# Nanobody edits against the GTP-binding protein Era

The target is the GTP-binding protein Era from Alphaproteobacteria.

Target sequence: MSRIASEFWVKAYLKTLLLRGISAFVTSRGDDQAGAILIKLVPLDGTSTLYQKGLDLDTGAPTWTVFAQGDESEVDAMIARQRSFDPDLWVLEVENPLNDAHLIDP

Starting nanobody, numbered sequentially: EVQLVESGGGLVQAGGSLRLSCAASGFTISSNIMDWYRQAPGKQRVVVASIKSSGELAYSNSVKGRFTISRDNAKNTVYLQMNSLKPEDTAVYYCAAFVLDSGVNIKVYWGQGTQVTVSS

A model of the two together, with the target as the first chain:
């Protein structure tokens, strides 16, 4: 079963945010083909939520799950940790005061 | 009160071994992510080894095959066995815990660090 390249998914996602007027950008570029993707949501109130791709245990389908949540500095520490173990990792930052990353299917 | 206390650092010749310990209190290590970080002079603090609640282990490429993280849940203590030490391993080593606060918020706790110096 093939899945789309990580770079293509990232570009598509960022375009959906652009069309909504939501500021978002790549803070760390990963492997174009198969890099895992972390999405950092920043509502600009000092907090942050970090999403990662997981699997729905009931269906087995890919889904976004909350990987870490809390003060932005705590979430940043988790991101730095994940990057240290996975140099192919993509990290995206989404800045939205409404606290909604508008995630699309992984 | 969450506390992490590292011990076991010191001066060792290249090729030698050291075992670091991290005694934890105020939370249960087996339910949380436990990491070892190091910070060399003038460098950023970086993670070198991790043990997750599941028991899954991860290592940075620079220490794979030489360092081993383990834990003793009964003593609430995490270890780092460091073999085949190189001068490049010289750093302050820190124990860290990523703990879920109230089941939803992550908090990071750090020890004070222990100095490891590897002479050539």
């Amino acid at each position: 079963m093939s899945r789309i390249a990580s770079e293509f998914w990232v570009k598509a996602y960022l375009k959906t945010l652009l069309l909504r007027g939501i500021s978002a950008f790549v803070t760390s570029r990963g492997d174009d083909q198969a890099g895992a993707i972390l999405i950092k949501l920043v509502p600009l109130d000092g907090t942050s939520t970090l999403y990662q791709k997981g699997l729905d245990l009931d269906t087995g389908a890919p889904t976004w799950t909350v990987f870490a949540q809390g003060d932005e500095s705590e979430v940043d520490a988790m991101i730095a940790r994940q990057r240290s173990f996975d140099p192919d990792l993509w990290v995206l930052e989404v800045e939205n005061p409404l606290n909604d990353a508008h995630l699309i299917d992984p | 009160e969450v506390q992490l206390v590292e011990s076991g650092g010191g001066l060792v010749q290249a090729g030698g071994s050291l075992r670091l310990s991290c005694a934890a209190s105020g939370f249960t290590i087996s339910s949380n992510i436990m990491d070892w970080y190091r910070q060399a002079p003038g460098k950023q603090r970086v993670v070198v080894a991790s043990i997750k609640s599941s028991g899954e282990l991860a290592y940075s490429n620079s220490v794979k095959g030489r360092f081993t993280i383990s834990r003793d849940n009964a003593k609430n203590t995490v270890y780092l066995q460091m073999n085949s030490l190189k001068p490049e391993d010289t750093a302050v080593y820190y124990c860290a815990a990523f703990v879920l606060d109230s089941g939803v918020n992550i908090k990071v706790y750090w020890g004070q660090g222990t100095q490891v110096t590897v002479s050539s």

All structures and effects on binding here come from computed models of the complex, not from measurements.

## Candidate 1

What follows from changing the binder's CDR3 with F to P at position 98 and V to M at position 108?

Prediction: The pair is expected to hurt badly. In the reference, the best design so far, binder F98 rests against target A77, M78 and R81, while V108 touches target E74 and hydrogen-bonds to it through the backbone. The candidate cannot be placed reliably. Losing the aromatic ring is a plausible cause, though neither edit is tested alone.

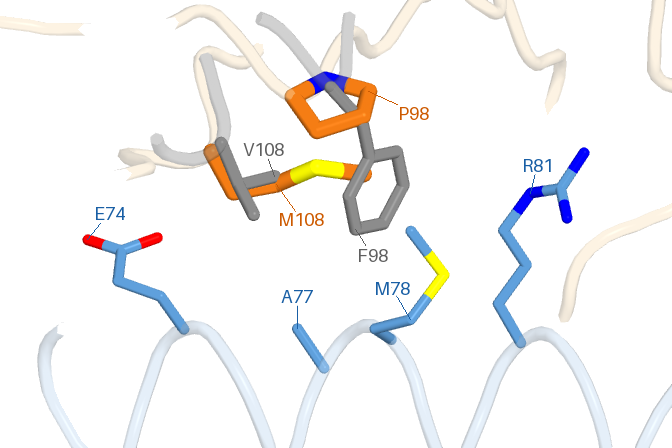
F to P at position 98 and V to M at position 108 are overlaid on the reference pose, with old side chains gray, new ones orange, and target E74, A77, M78 and R81 blue. The close-ups each come from a single predicted structure, whose polar contacts are dashed; the text counts only contacts that most of the models share.

## Candidate 2

How does the binder fare with S to W at position 50 and V to H at position 104?

Prediction: These edits are predicted to be severely damaging. S50 in CDR2 hydrogen-bonds to target R81 and lies against F85, whereas V104 in CDR3 only grazes target Q69. No dependable complex emerges, perhaps because tryptophan is too large for the serine's space.

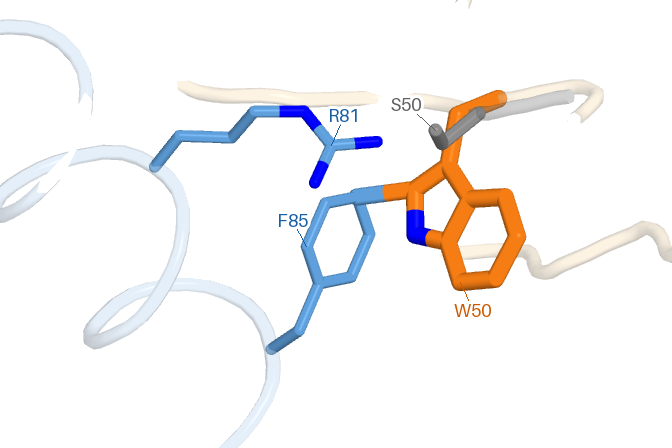
S to W at position 50 is shown beside target R81 and F85.

## Candidate 3

What about I to D at position 33, in CDR1, with Y to K at position 59, in CDR2?

Prediction: The combination is expected to hurt greatly. Binder I33 makes only faint contact with target M78 and R81, as does binder Y59 with target F85. Such light contacts do not readily explain why the modelled pose becomes uncertain.

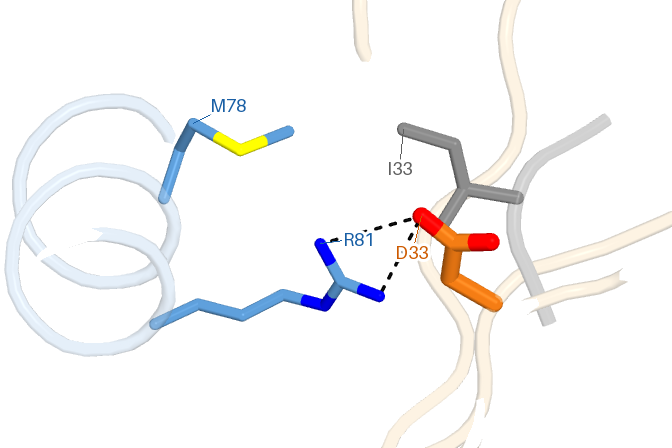
I to D at position 33 appears near target M78 and R81.

## Candidate 4

What does I to P at position 106 do alone?

Prediction: It is predicted to be highly damaging. I106 in CDR3 sits against target A68 and E74 and shares a backbone hydrogen bond with Q69. Proline lacks an amide hydrogen and restricts the backbone, so it may disrupt that pairing, leaving no trustworthy pose.

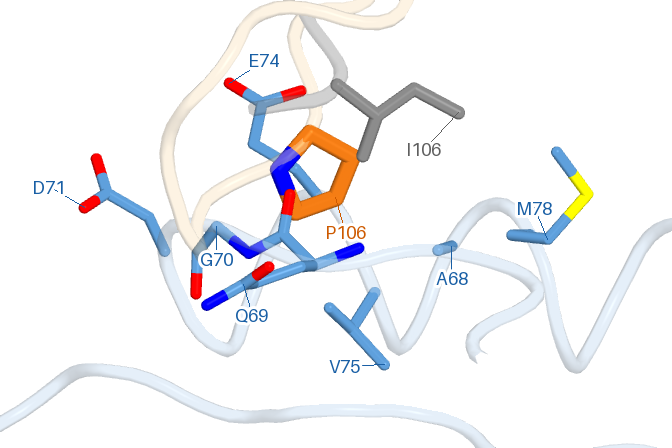
I to P at position 106 is overlaid on the reference pose near target A68, Q69 and E74.

## Candidate 5

What comes of Y to F at position 59 together with F to Y at position 98?

Prediction: Though conservative, the edits are expected to hurt substantially. Binder Y59 skims target F85, and F98 nestles against target A77, M78 and R81. The candidate's placement is unreliable, possibly because a hydroxyl fits poorly at position 98, although the one removed at 59 could also matter.

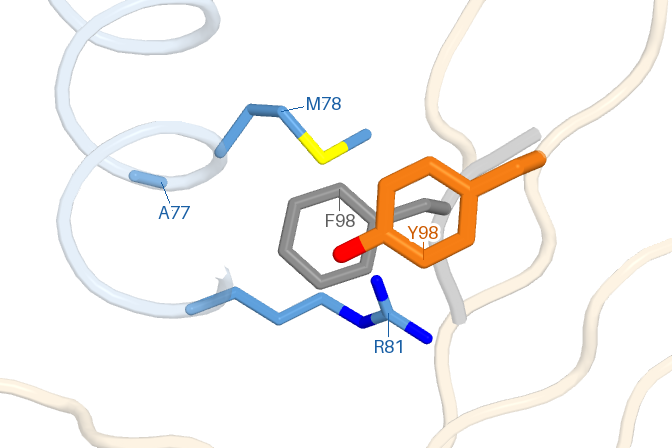
F to Y at position 98 is drawn with target A77, M78 and R81.

## Candidate 6

How does CDR3 respond to V to G at position 104 and N to F at position 105?

Prediction: The change is predicted to be damaging. Binder V104 brushes target Q69, and N105 lies against target G70. Glycine may loosen the loop and phenylalanine may crowd it, but the new complex is too uncertain to tell.

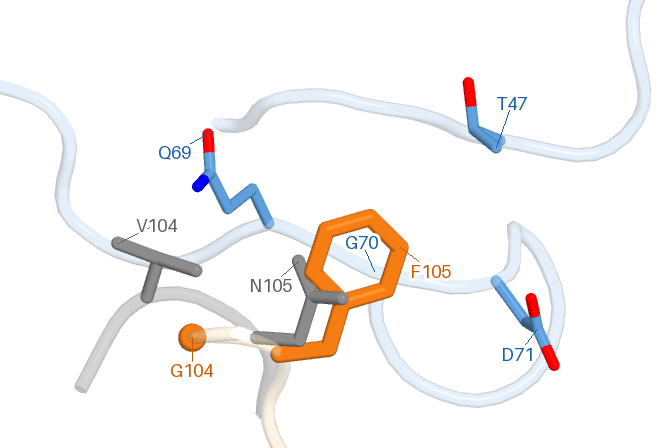
V to G at position 104 and N to F at position 105 appear with target T47, Q69, G70 and D71.

## Candidate 7

What is the effect of V to H at position 108?

Prediction: This edit is predicted to be tolerated, with essentially no change, and is not carried forward. Histidine loses the valine's close fit against target E74 but keeps the backbone hydrogen bond to it. That suggests the main chain matters more than the side chain here.

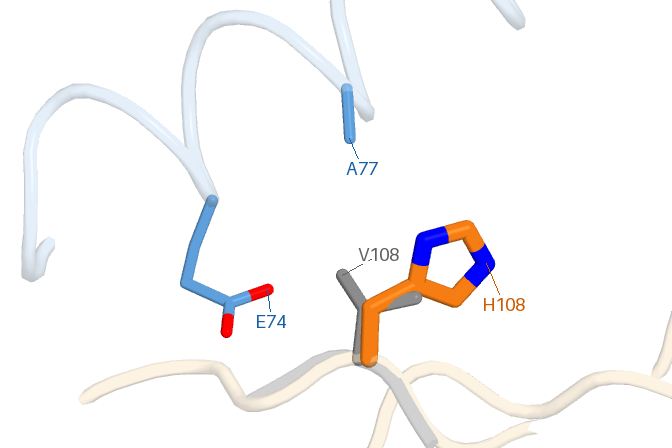
V to H at position 108 is shown next to target E74 and A77.

## Candidate 8

What if CDR1 takes I to Q at position 33 and D to R at position 35?

Prediction: Together they are expected to hurt severely. Binder D35 forms a salt bridge with target R81, while I33 only just reaches target M78 and R81. The candidate finds no convincing pose. Arginine would put one positive charge opposite another, a likely contributor.

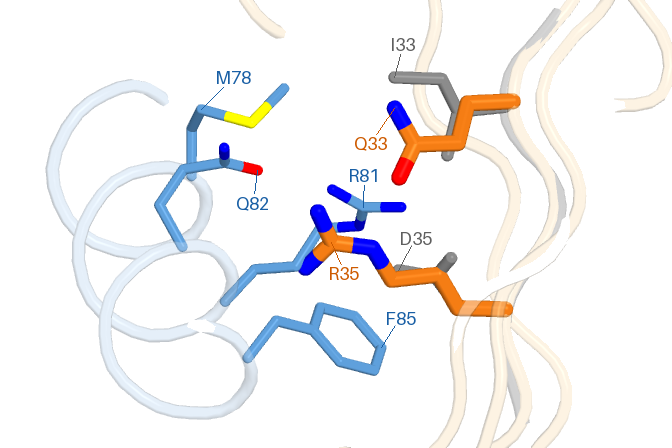
I to Q at position 33 and D to R at position 35 are overlaid on the reference pose by target M78, R81, Q82 and F85.

## Candidate 9

And what of I to T at position 33 with D to Q at position 35?

Prediction: This pair is also predicted to be very damaging, and its position on the target is uncertain. Neutral glutamine cannot reproduce the salt bridge from binder D35 to target R81. The negative charge may therefore be needed, though replacing the lightly engaged I33 could share the blame.

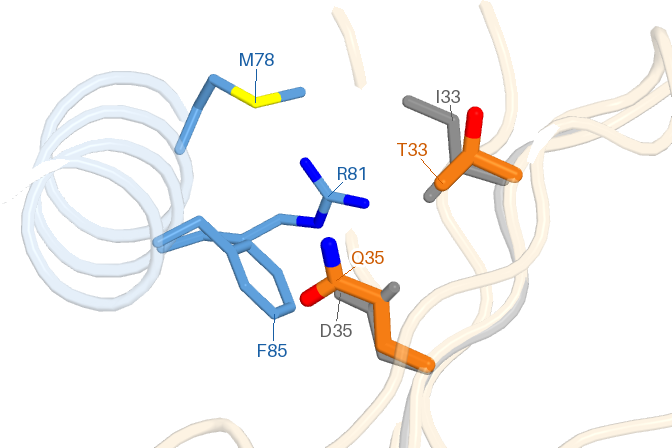
I to T at position 33 and D to Q at position 35 are laid over the reference pose near target M78, R81 and F85.

## Candidate 10

How does F to Y at position 98 combine with V to H at position 108?

Prediction: The result is predicted to be strongly damaging. Binder F98 meets target A77, M78 and R81, and V108 meets target E74, but the candidate has no reliable arrangement. Since the histidine alone is tolerated, tyrosine is the probable cause. Its hydroxyl may lack room or a polar partner against this helix.

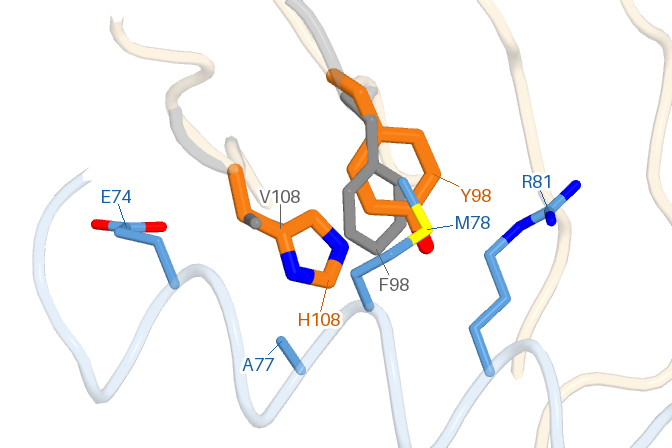
F to Y at position 98 and V to H at position 108 are set on the reference pose with target E74, A77, M78 and R81.

## Candidate 11

Where do Y to V at position 59 and I to N at position 106 lead?

Prediction: They are expected to hurt a great deal. Binder Y59 has only glancing contact with target F85, whereas I106 fits against target A68 and E74 and pairs with the Q69 backbone. The new model is inconclusive about contacts, but polar asparagine may be a poor substitute for that hydrophobic side chain.

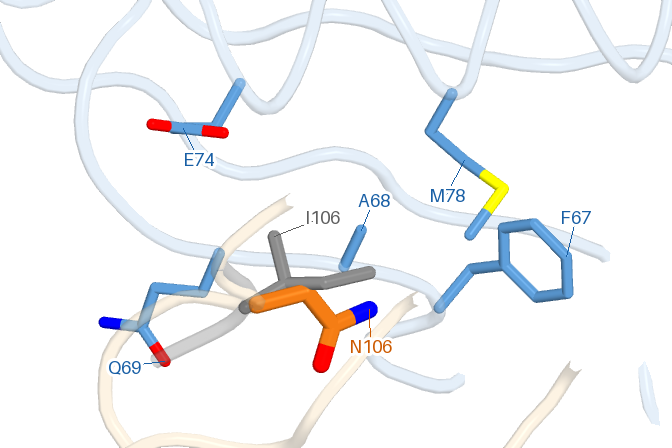
I to N at position 106 is overlaid on the reference pose among target F67, A68, Q69, E74 and M78.

## Candidate 12

What happens with S to D at position 50 and N to G at position 105?

Prediction: The edits are predicted to be deeply damaging. Binder S50 engages target R81 and F85, and N105 touches target G70, but the candidate cannot be docked with confidence. Aspartate might attract the arginine, yet it could also repel binder D35 or sit poorly beside the aromatic ring. Glycine may add unwanted flexibility.

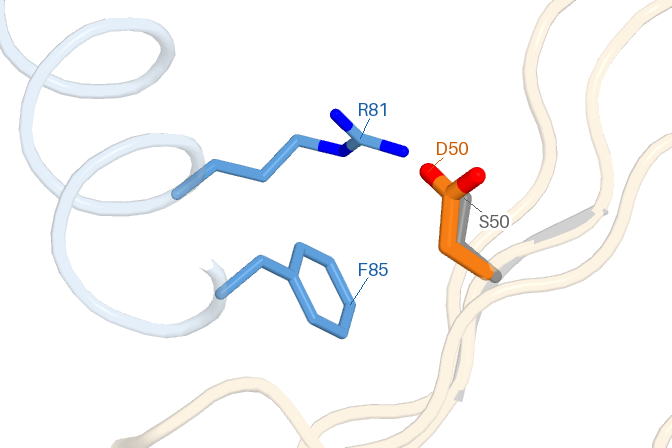
S to D at position 50 is placed on the reference pose beside target R81 and F85.

## Candidate 13

What does L to F at position 100, in CDR3, do?

Prediction: It is predicted to be highly advantageous, and this candidate becomes the reference. Binder L100 has no consistent target contact, while F100 lightly touches target F67 and M78. Nearby, binder V104 gains contact with target V66 and a backbone hydrogen bond with Q69. The ring may therefore act mainly by settling the loop along the target's strand.

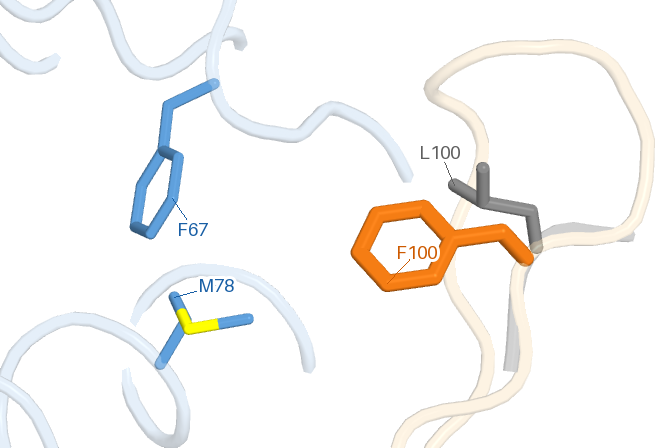
L to F at position 100 is shown with target F67 and M78.

## Candidate 14

How do G to N at position 103 and I to V at position 106 fare?

Prediction: The pair is expected to help, and both edits join the reference. Binder N103 makes a backbone hydrogen bond to target Q69, where glycine has no lasting contact. V106 still meets target A68, E74 and the Q69 backbone, but gives up the contact with M78 that I106 has in candidate 13. Binder V104 and V108 also lose packing against target Q69 and E74, respectively. The added bond may outweigh these losses, though neither edit is isolated.

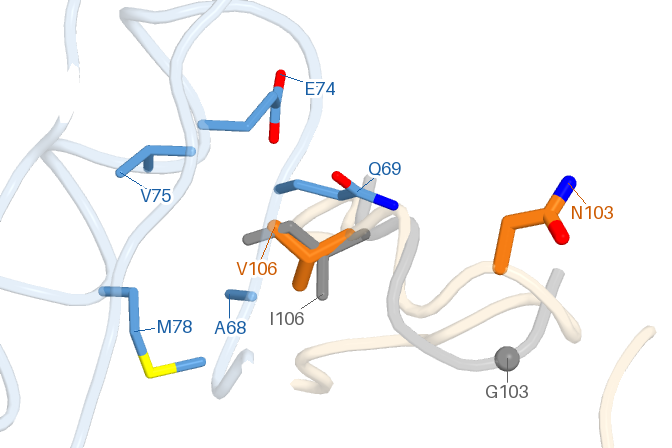
G to N at position 103 and I to V at position 106 appear with target A68, Q69, E74, V75 and M78.

## Candidate 15

What results from S to T at position 50 and V to T at position 106?

Prediction: These small edits are expected to hurt sharply. Binder T50 keeps the serine's contacts and adds packing against target R81. T106 retains its contacts with target A68 and Q69 and adds a hydrogen bond to the Q69 backbone, but no longer rests against E74. The contacts alone do not explain so large a setback. Crowding at 50 or polarity at 106 may contribute.

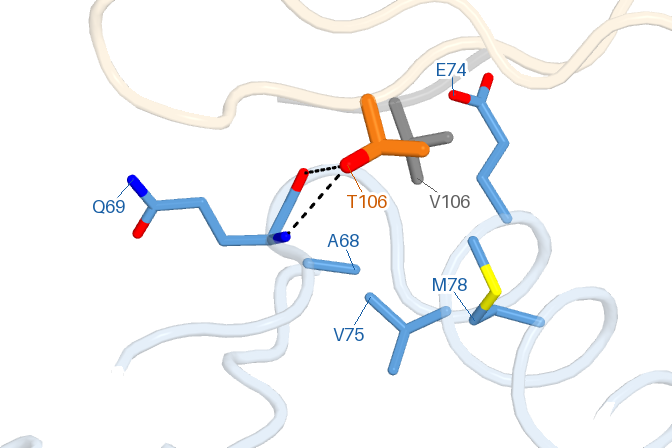
V to T at position 106 is drawn among target A68, Q69, E74, V75 and M78.

## Candidate 16

What about V to D at position 104 with K to S at position 107?

Prediction: This combination is predicted to be damaging. Binder D104 keeps the backbone bond with target Q69 but loses the hydrophobic contact with V66. K107 forms a salt bridge with target D71 and lies along E74, whereas the shorter S107 merely grazes E74. Either loss could matter, as could extra negative charge near these acidic residues.

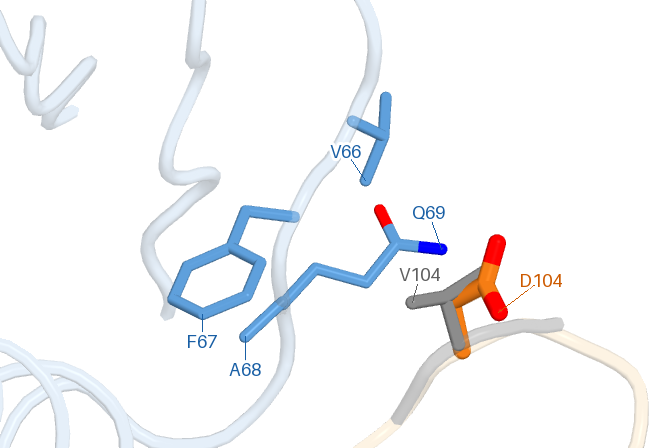
V to D at position 104 is shown alongside target V66, F67, A68 and Q69.

## Candidate 17

What comes of A to Q at position 58, in CDR2, and V to L at position 104?

Prediction: The edits are predicted to be advantageous, and both are carried forward. Binder Q58 touches target F85 as alanine does, and L104 preserves the contact with target V66 and the backbone bond with Q69. Binder K107 loses its salt bridge with target D71. No new contact accounts for the gain, though the longer side chains may fill the interface more fully.

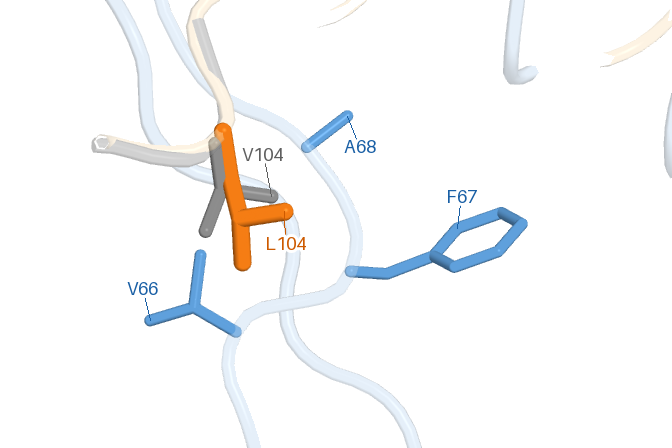
V to L at position 104 appears beside target V66, F67 and A68.

## Which design ranks highest overall?

Candidate 17 does, with a confidently modelled interface and a large predicted advantage over the start. It carries A to Q at position 58, L to F at position 100, G to N at position 103, V to L at position 104 and I to V at position 106.

Final sequence: EVQLVESGGGLVQAGGSLRLSCAASGFTISSNIMDWYRQAPGKQRVVVASIKSSGELQYSNSVKGRFTISRDNAKNTVYLQMNSLKPEDTAVYYCAAFVFDSNLNVKVYWGQGTQVTVSS

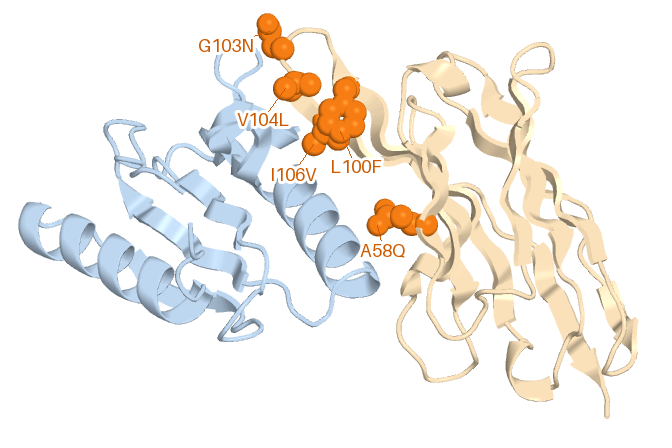
The whole final complex shows the target in pale blue and the binder in pale orange, with side chains that differ from the start as orange spheres.

## What does this target want from a binder?

Against the target's helix, the predictions favor phenylalanine at binder position 98, covering target A77, M78 and R81. They also favor acidic D35 and small, polar S50 as partners for target R81, with binder V47, S50 and Q58 around target F85.

Along the strand, they favor backbone hydrogen bonds from binder positions 103, 104 and 106 to target Q69, with aliphatic side chains at 104 and 106 facing target V66 and A68. Binder F100, the only edit predicted to help in isolation, ends up spanning strand and helix at target A68 and M78. Binder K107 and the backbone at 108 engage target E74.

The predictions argue against proline at binder position 106 and tyrosine at 98. Less directly, since the evidence comes from paired edits, they discourage removing the charge at 35 or the ring at 98, enlarging 50, shortening 107, and placing polar side chains at 104 or 106.